# Fitting a minibinder to a PadR family regulator

How does a small protein cover a hydrophobic surface studded with charges? This site, on a PadR family transcriptional regulator from a Candidatus Bathyarchaeota archaeon, mixes nonpolar side chains that favour burial with charged ones that need water or a partner.

Target sequence: MGDAVWNSISQSFKDGLLELIILRLVNDGPSQTAKKSELTKQLAKKAGIWLSEFQVLVILKRLEKHGMLKRIPNSQIFGITAHGKEEIYDRVSQMERFIGYVKEGSP

Starting binder, 67 residues: SREELVEVMARAGRALAELFREGSKEALEEFFRLARRVKRDPSLRAAAEELKKEPEAGFVAGVILRP

All structures and binding outcomes here are computed, not measured. Each step edits the running best, initially the starting binder.

## Step 1

Problem: Say we put aspartate in place of Lys25, which touches target Ala47 and shares a backbone hydrogen bond with target Lys46. Gain, loss, or no real change?

Solution: A large predicted loss, with no reliable pose. Backbone bonding does not require lysine, so the contacts leave this unexplained.

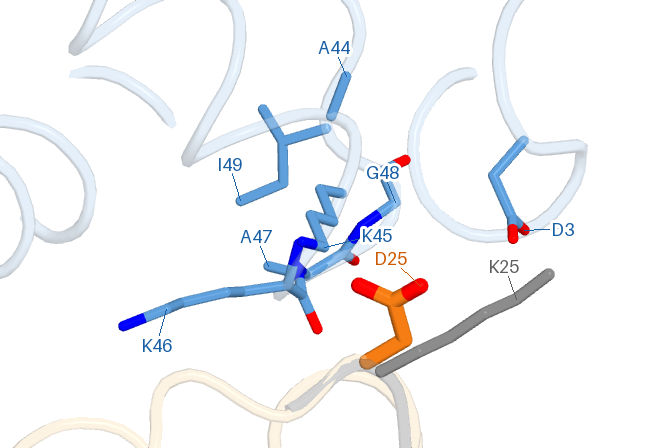
Aspartate (orange) in place of Lys25 (gray), overlaid on the earlier pose near target Lys46 and Ala47 (blue). The close-ups each come from a single predicted structure, whose polar contacts are dashed; the text counts only contacts that most of the models share.

## Step 2

Problem: Binder Met9 touches target Phe98 and Val102, Gly13 grazes target Phe98 and Ile99, and Phe20 meets target Leu20, Arg24, Ile88, Val92 and Met95. Is complex formation favoured or disfavoured by phenylalanine in place of both Met9 and Gly13, with valine in place of Phe20?

Solution: Strongly disfavoured in the prediction, with no dependable pose. Crowding at position 13 is possible, but no edit is isolated.

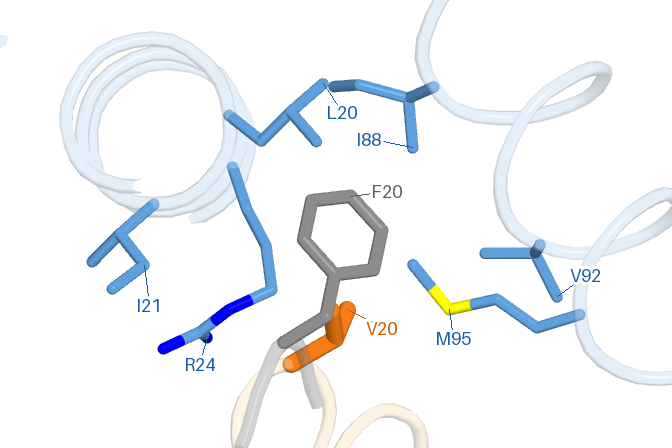
Valine in place of Phe20, overlaid on the earlier pose near target Leu20 and Met95.

## Step 3

Problem: Consider leucine in place of Val63, which rests on target Phe13. Worth it?

Solution: Not for binding; essentially no change is expected. Leucine, similarly nonpolar, keeps that contact. The edit is dropped.

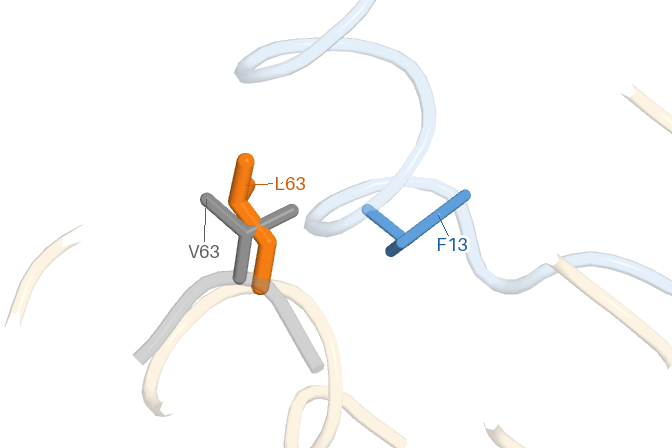
Leucine in place of Val63, beside target Phe13.

## Step 4

Problem: Binder Glu22 grazes target Arg24 and Lys46. Is the variant with leucine in place of Glu22 predicted to bind tighter or looser than the running best?

Solution: Looser, as modelled, and its placement is uncertain. Glutamate may attract those positive side chains even without close contact.

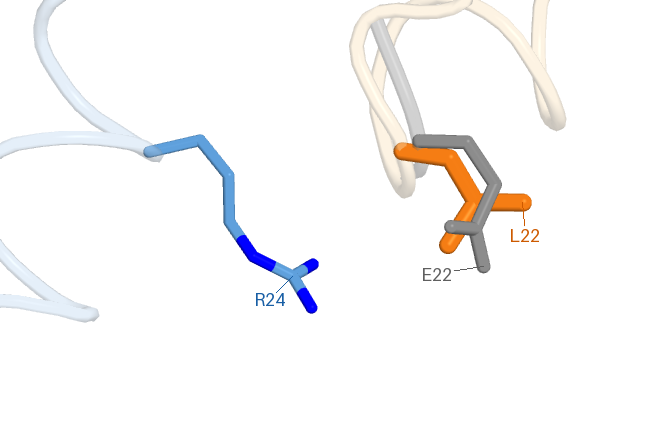
Leucine in place of Glu22, near target Arg24.

## Step 5

Problem: Rate phenylalanine in place of both Met9 and Leu19, with aspartate in place of Lys25. The old residues touch, respectively, target Phe98 and Val102; Leu17 and Ile21; and Lys46 and Ala47.

Solution: Most likely very beneficial to predicted binding; this becomes the running best. Binder Phe9 keeps methionine's partners, Phe19 meets target Ile21 and Arg24, and Asp25 trades the backbone bond for a salt bridge with target Lys46. Aromatic packing and charge pairing may cooperate. The aspartate fares badly alone in step 1, so its effect appears to depend on context.

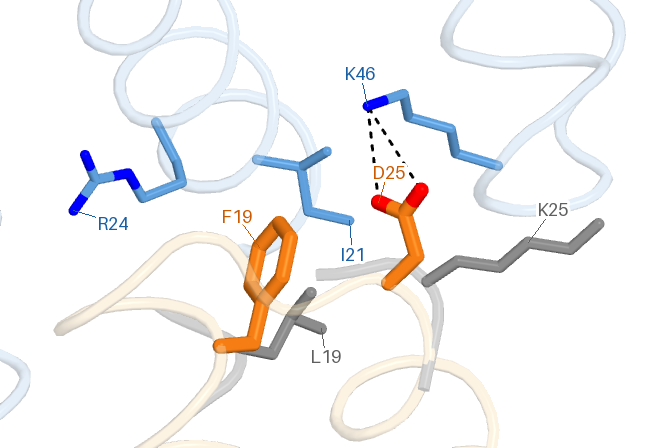
Aspartate in place of Lys25 and phenylalanine in place of Leu19, near target Ile21, Arg24 and Lys46, with the old binder overlaid on the new pose.

## Step 6

Problem: Binder Phe9 touches target Phe98 and Val102, Gly13 grazes target Met95, Phe98 and Ile99, and Phe59 meets target Leu20, Arg91 and Gln94. Do tryptophan in place of Phe9, tyrosine in place of Gly13 and glutamine in place of Phe59 weaken predicted binding?

Solution: Yes, much weaker binding is predicted, without a credible pose. Larger rings may crowd the target helix, while glutamine sacrifices nonpolar surface.

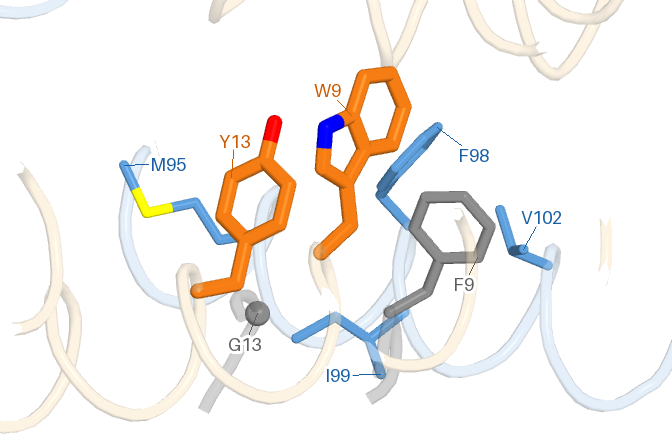
Tyrosine in place of Gly13 and tryptophan in place of Phe9, near target Phe98 and Ile99.

## Step 7

Problem: Binder Phe20 now touches target Leu17, Leu20, Ile21, Arg24 and Met95. Binder Arg21 contacts target Arg24 and Val92 and pairs with target Glu96; binder Glu54 hydrogen-bonds to target Tyr101. Say we put valine in place of both Phe20 and Arg21, and serine in place of Glu54. Gain, loss, or neither?

Solution: A large computed loss. Both valines keep backbone bonds to target Arg24 and some packing, but the Glu96 salt bridge and Tyr101 hydrogen bond disappear, which may contribute.

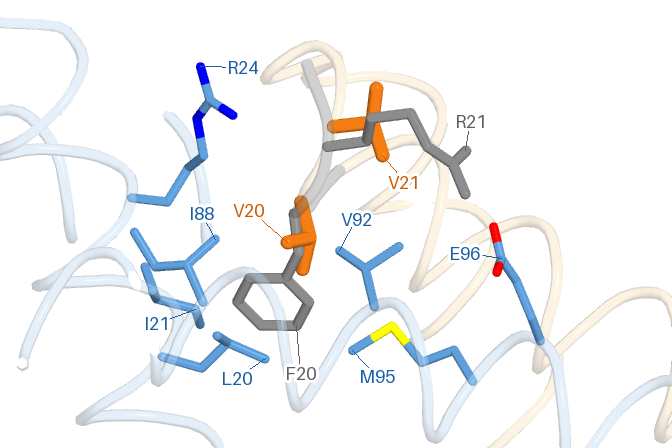
Valine in place of both Phe20 and Arg21, near target Arg24, Val92 and Glu96.

## Step 8

Problem: Binder Arg21 and Arg66 form salt bridges with target Glu96 and Asp15 respectively, while Val63 touches target Asp15 and Leu17. Is complex formation favoured or disfavoured by tryptophan in place of Arg21, methionine in place of Val63 and glutamate in place of Arg66?

Solution: Heavily disfavoured, by calculation, with no trustworthy pose. Removing both positive partners and adding an acid near target Asp15 plausibly spoils the charge match.

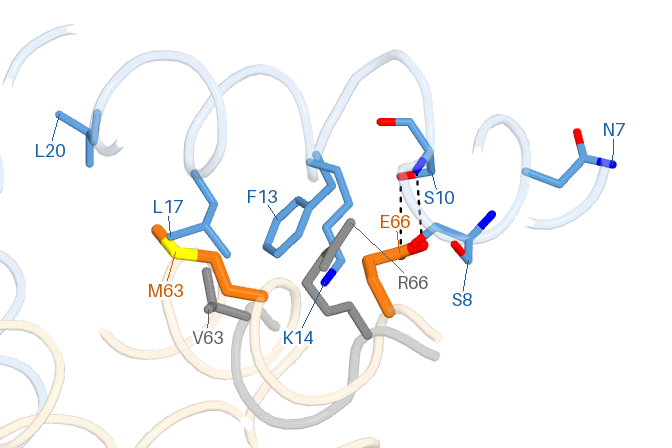
Glutamate in place of Arg66 and methionine in place of Val63, near target Phe13 and Leu17.

## Step 9

Problem: Consider leucine in place of Val63, now against target Asp15 and Leu17. Worth it here?

Solution: Not for binding, which is predicted to stay similar. Leucine retains target Leu17, suggesting that either aliphatic side chain serves. Valine stays.

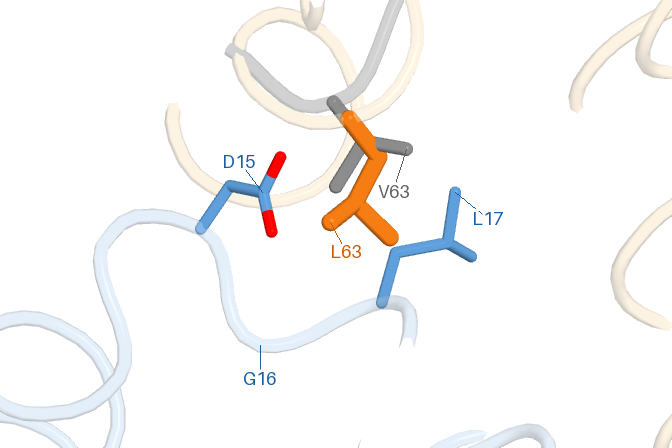
Leucine in place of Val63, near target Asp15 and Leu17.

## Step 10

Problem: Binder Phe20 lies among target Leu17, Leu20, Ile21, Arg24 and Met95. Does lysine in place of Phe20 make predicted binding tighter or looser?

Solution: Far looser, as computed, with no convincing pose. A positive charge probably suits neither the nonpolar neighbours nor the arginine.

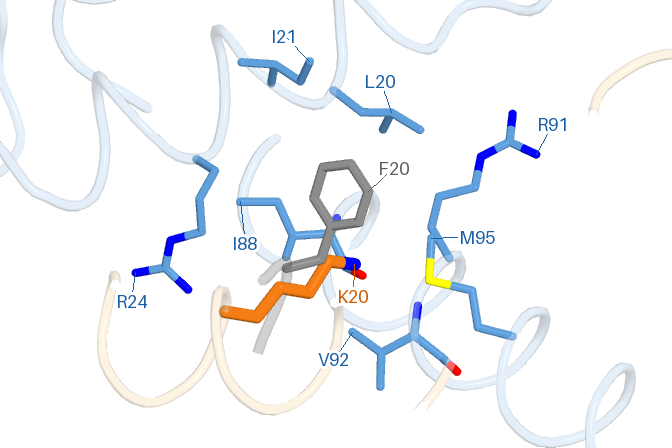
Lysine in place of Phe20, overlaid on the earlier pose near target Leu20, Arg24 and Met95.

## Step 11

Problem: Rate alanine in place of Val6, lysine in place of Asp25 and aspartate in place of Glu56. Val6 touches target Val102 and Lys103, Asp25 pairs with target Lys46, and Glu56 skims target Gln94, Phe98 and Tyr101.

Solution: Most likely very harmful, the prediction says. Binder Ala6 scarcely reaches the target, Lys25 loses the salt bridge, and Asp56 stays peripheral. Lost packing and charge pairing may both matter.

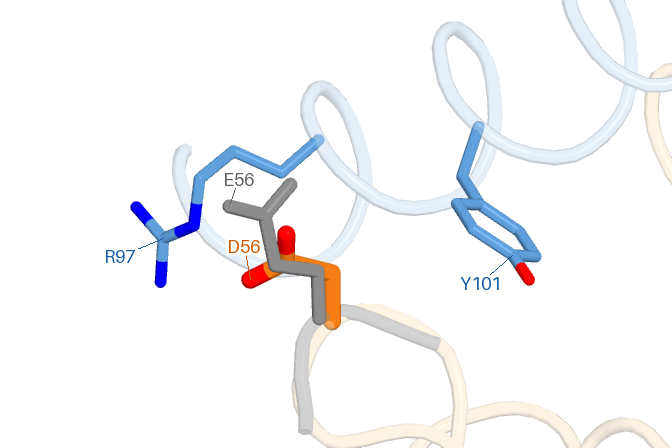
Aspartate in place of Glu56, near target Arg97 and Tyr101.

## Step 12

Problem: Binder Ala10 and Glu56 only brush the target; Arg66 touches target Phe13 and Leu17 and pairs with target Asp15. Do serine in place of Ala10, phenylalanine in place of Glu56 and leucine in place of Arg66 weaken predicted binding?

Solution: Yes, predicted binding falls sharply and the pose is unresolved. Leucine cannot form arginine's salt bridge, though the other edits may share the blame.

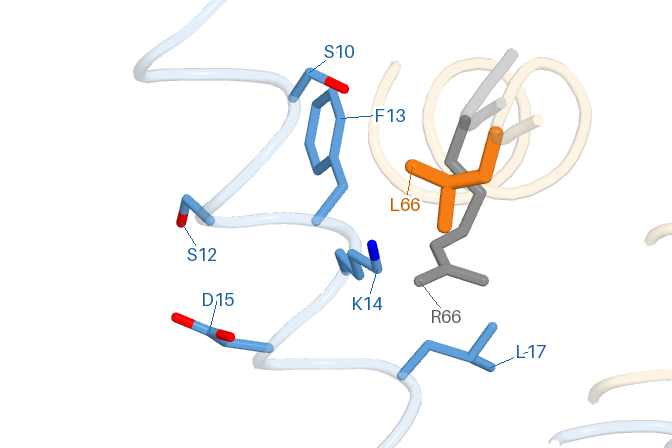
Leucine in place of Arg66, near target Phe13, Asp15 and Leu17.

## Step 13

Problem: Say we put alanine in place of Leu16, which leans on target Met95 from the binder's first helix. Gain, loss, or no real change?

Solution: A large predicted loss, without a reliable pose. Alanine is probably too short to cover the methionine or support nearby binder packing.

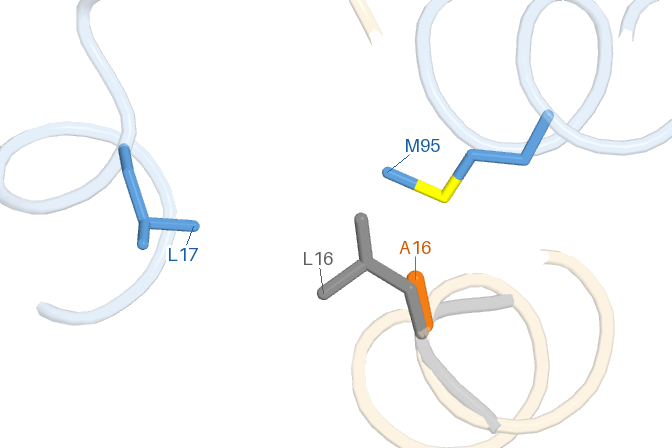
Alanine in place of Leu16, overlaid on the earlier pose near target Leu17 and Met95.

## Step 14

Problem: Binder Arg14 touches target Ile99 near the like-charged Lys103, Leu28 meets target Ala47, and Glu54 hydrogen-bonds to target Tyr101. Is complex formation favoured or disfavoured by valine in place of Arg14, tyrosine in place of Leu28 and glycine in place of Glu54?

Solution: Strongly disfavoured, as modelled, with placement uncertain. Disturbed packing or a more flexible loop may outweigh any relief of repulsion.

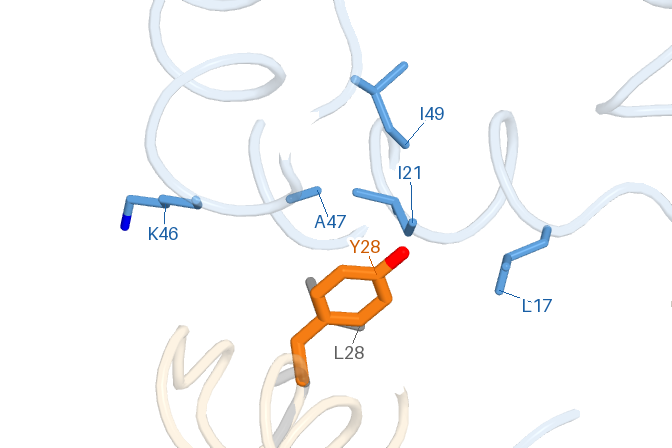
Tyrosine in place of Leu28, overlaid on the earlier pose near target Ile21 and Ala47.

## Step 15

Problem: Consider valine in place of Ala10, which grazes target Ile99, Val102 and Lys103. Worth it?

Solution: Not for binding; little change is expected. Valine settles against target Ile99 and Lys103, but binder Val6 loses the latter, perhaps cancelling the benefit. Alanine stays.

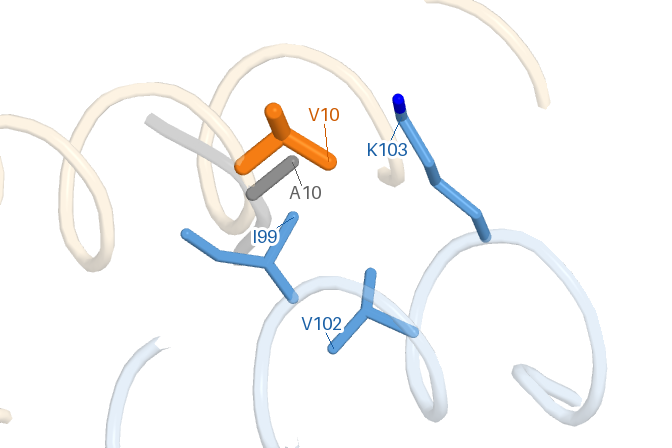
Valine in place of Ala10, near target Ile99 and Lys103.

## Step 16

Problem: Binder Phe20 contacts target Leu17, Leu20, Ile21, Arg24 and Met95. Does alanine in place of Phe20 make predicted binding tighter or looser?

Solution: Tighter, by prediction, and this becomes the running best. Alanine keeps only target Leu20, Met95 and the backbone bond to Arg24. Reduced contact does not explain the gain; perhaps the ring is crowded beside binder Phe19.

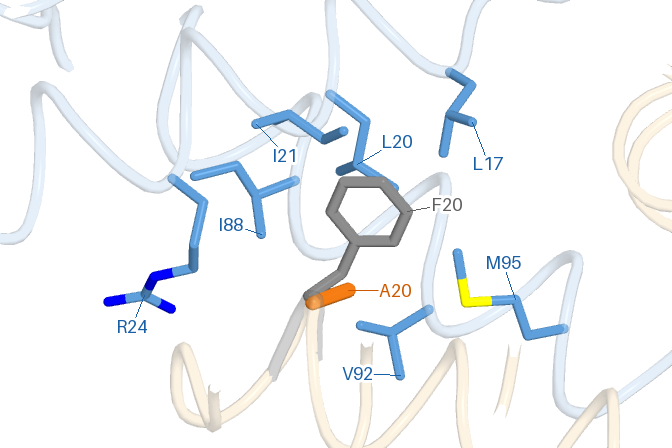
Alanine in place of Phe20, near target Leu20, Arg24 and Met95.

## Step 17

Problem: Rate isoleucine in place of Leu16, leucine in place of Arg21 and methionine in place of Leu51. Leu16 touches target Met95, Arg21 pairs with target Glu96, and Leu51 meets target Phe98, Tyr101 and Val102.

Solution: Most likely very harmful to computed binding, with no dependable pose. Losing the salt bridge would fit steps 7 and 8, though Arg21 never changes alone.

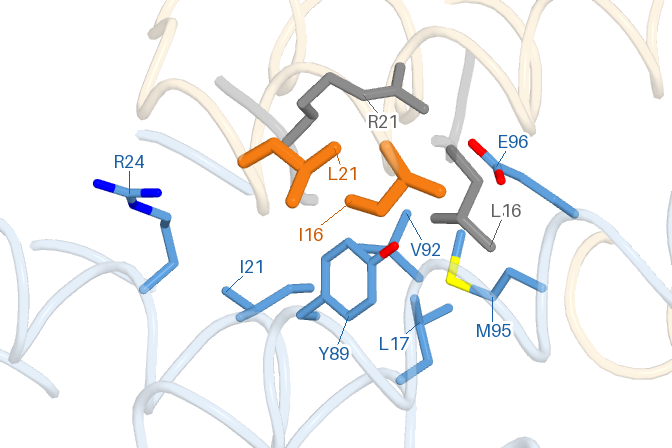
Leucine in place of Arg21 and isoleucine in place of Leu16, near target Met95 and Glu96.

## Step 18

Problem: Binder Val60, in the fourth helix, sits against target Met95 and Phe98. Does phenylalanine in place of Val60 weaken predicted binding?

Solution: Yes, far weaker binding is expected, and no clear pose emerges. The ring probably overfills a space suited to valine.

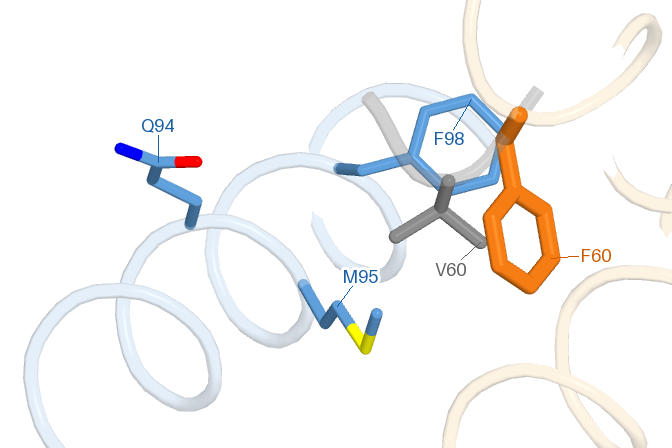
Phenylalanine in place of Val60, near target Met95 and Phe98.

## What this target wants

The best design carries the edits from steps 5 and 16 and is predicted to bind far better than the start.

Final sequence: SREELVEVFARAGRALAEFAREGSDEALEEFFRLARRVKRDPSLRAAAEELKKEPEAGFVAGVILRP

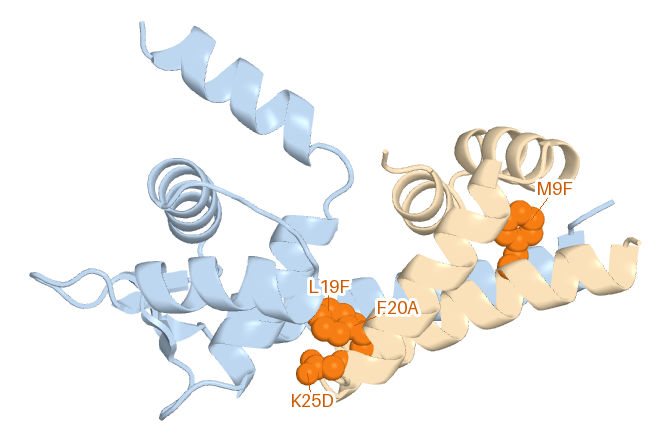
The final complex, with the target pale blue, the binder pale orange and changed side chains as orange spheres.

The predictions favour nonpolar coverage of target Met95, Phe98 and Val102 by binder Phe9, Leu16, Leu51 and Val60. Single edits support leucine over alanine at binder position 16, valine over phenylalanine at 60, and alanine over phenylalanine or lysine at 20. Slightly larger aliphatic residues at 10 and 63 bring no clear gain.

Around this core, the predictions favour complementary charges: binder Arg21, Asp25 and Arg66 opposite target Glu96, Lys46 and Asp15, although that evidence comes from combined edits. Binder Asp25 is favoured only alongside Phe9 and Phe19. The predictions argue against leucine in place of Glu22 and, less directly, against aromatic rings in place of Gly13 or removal of those salt bridges.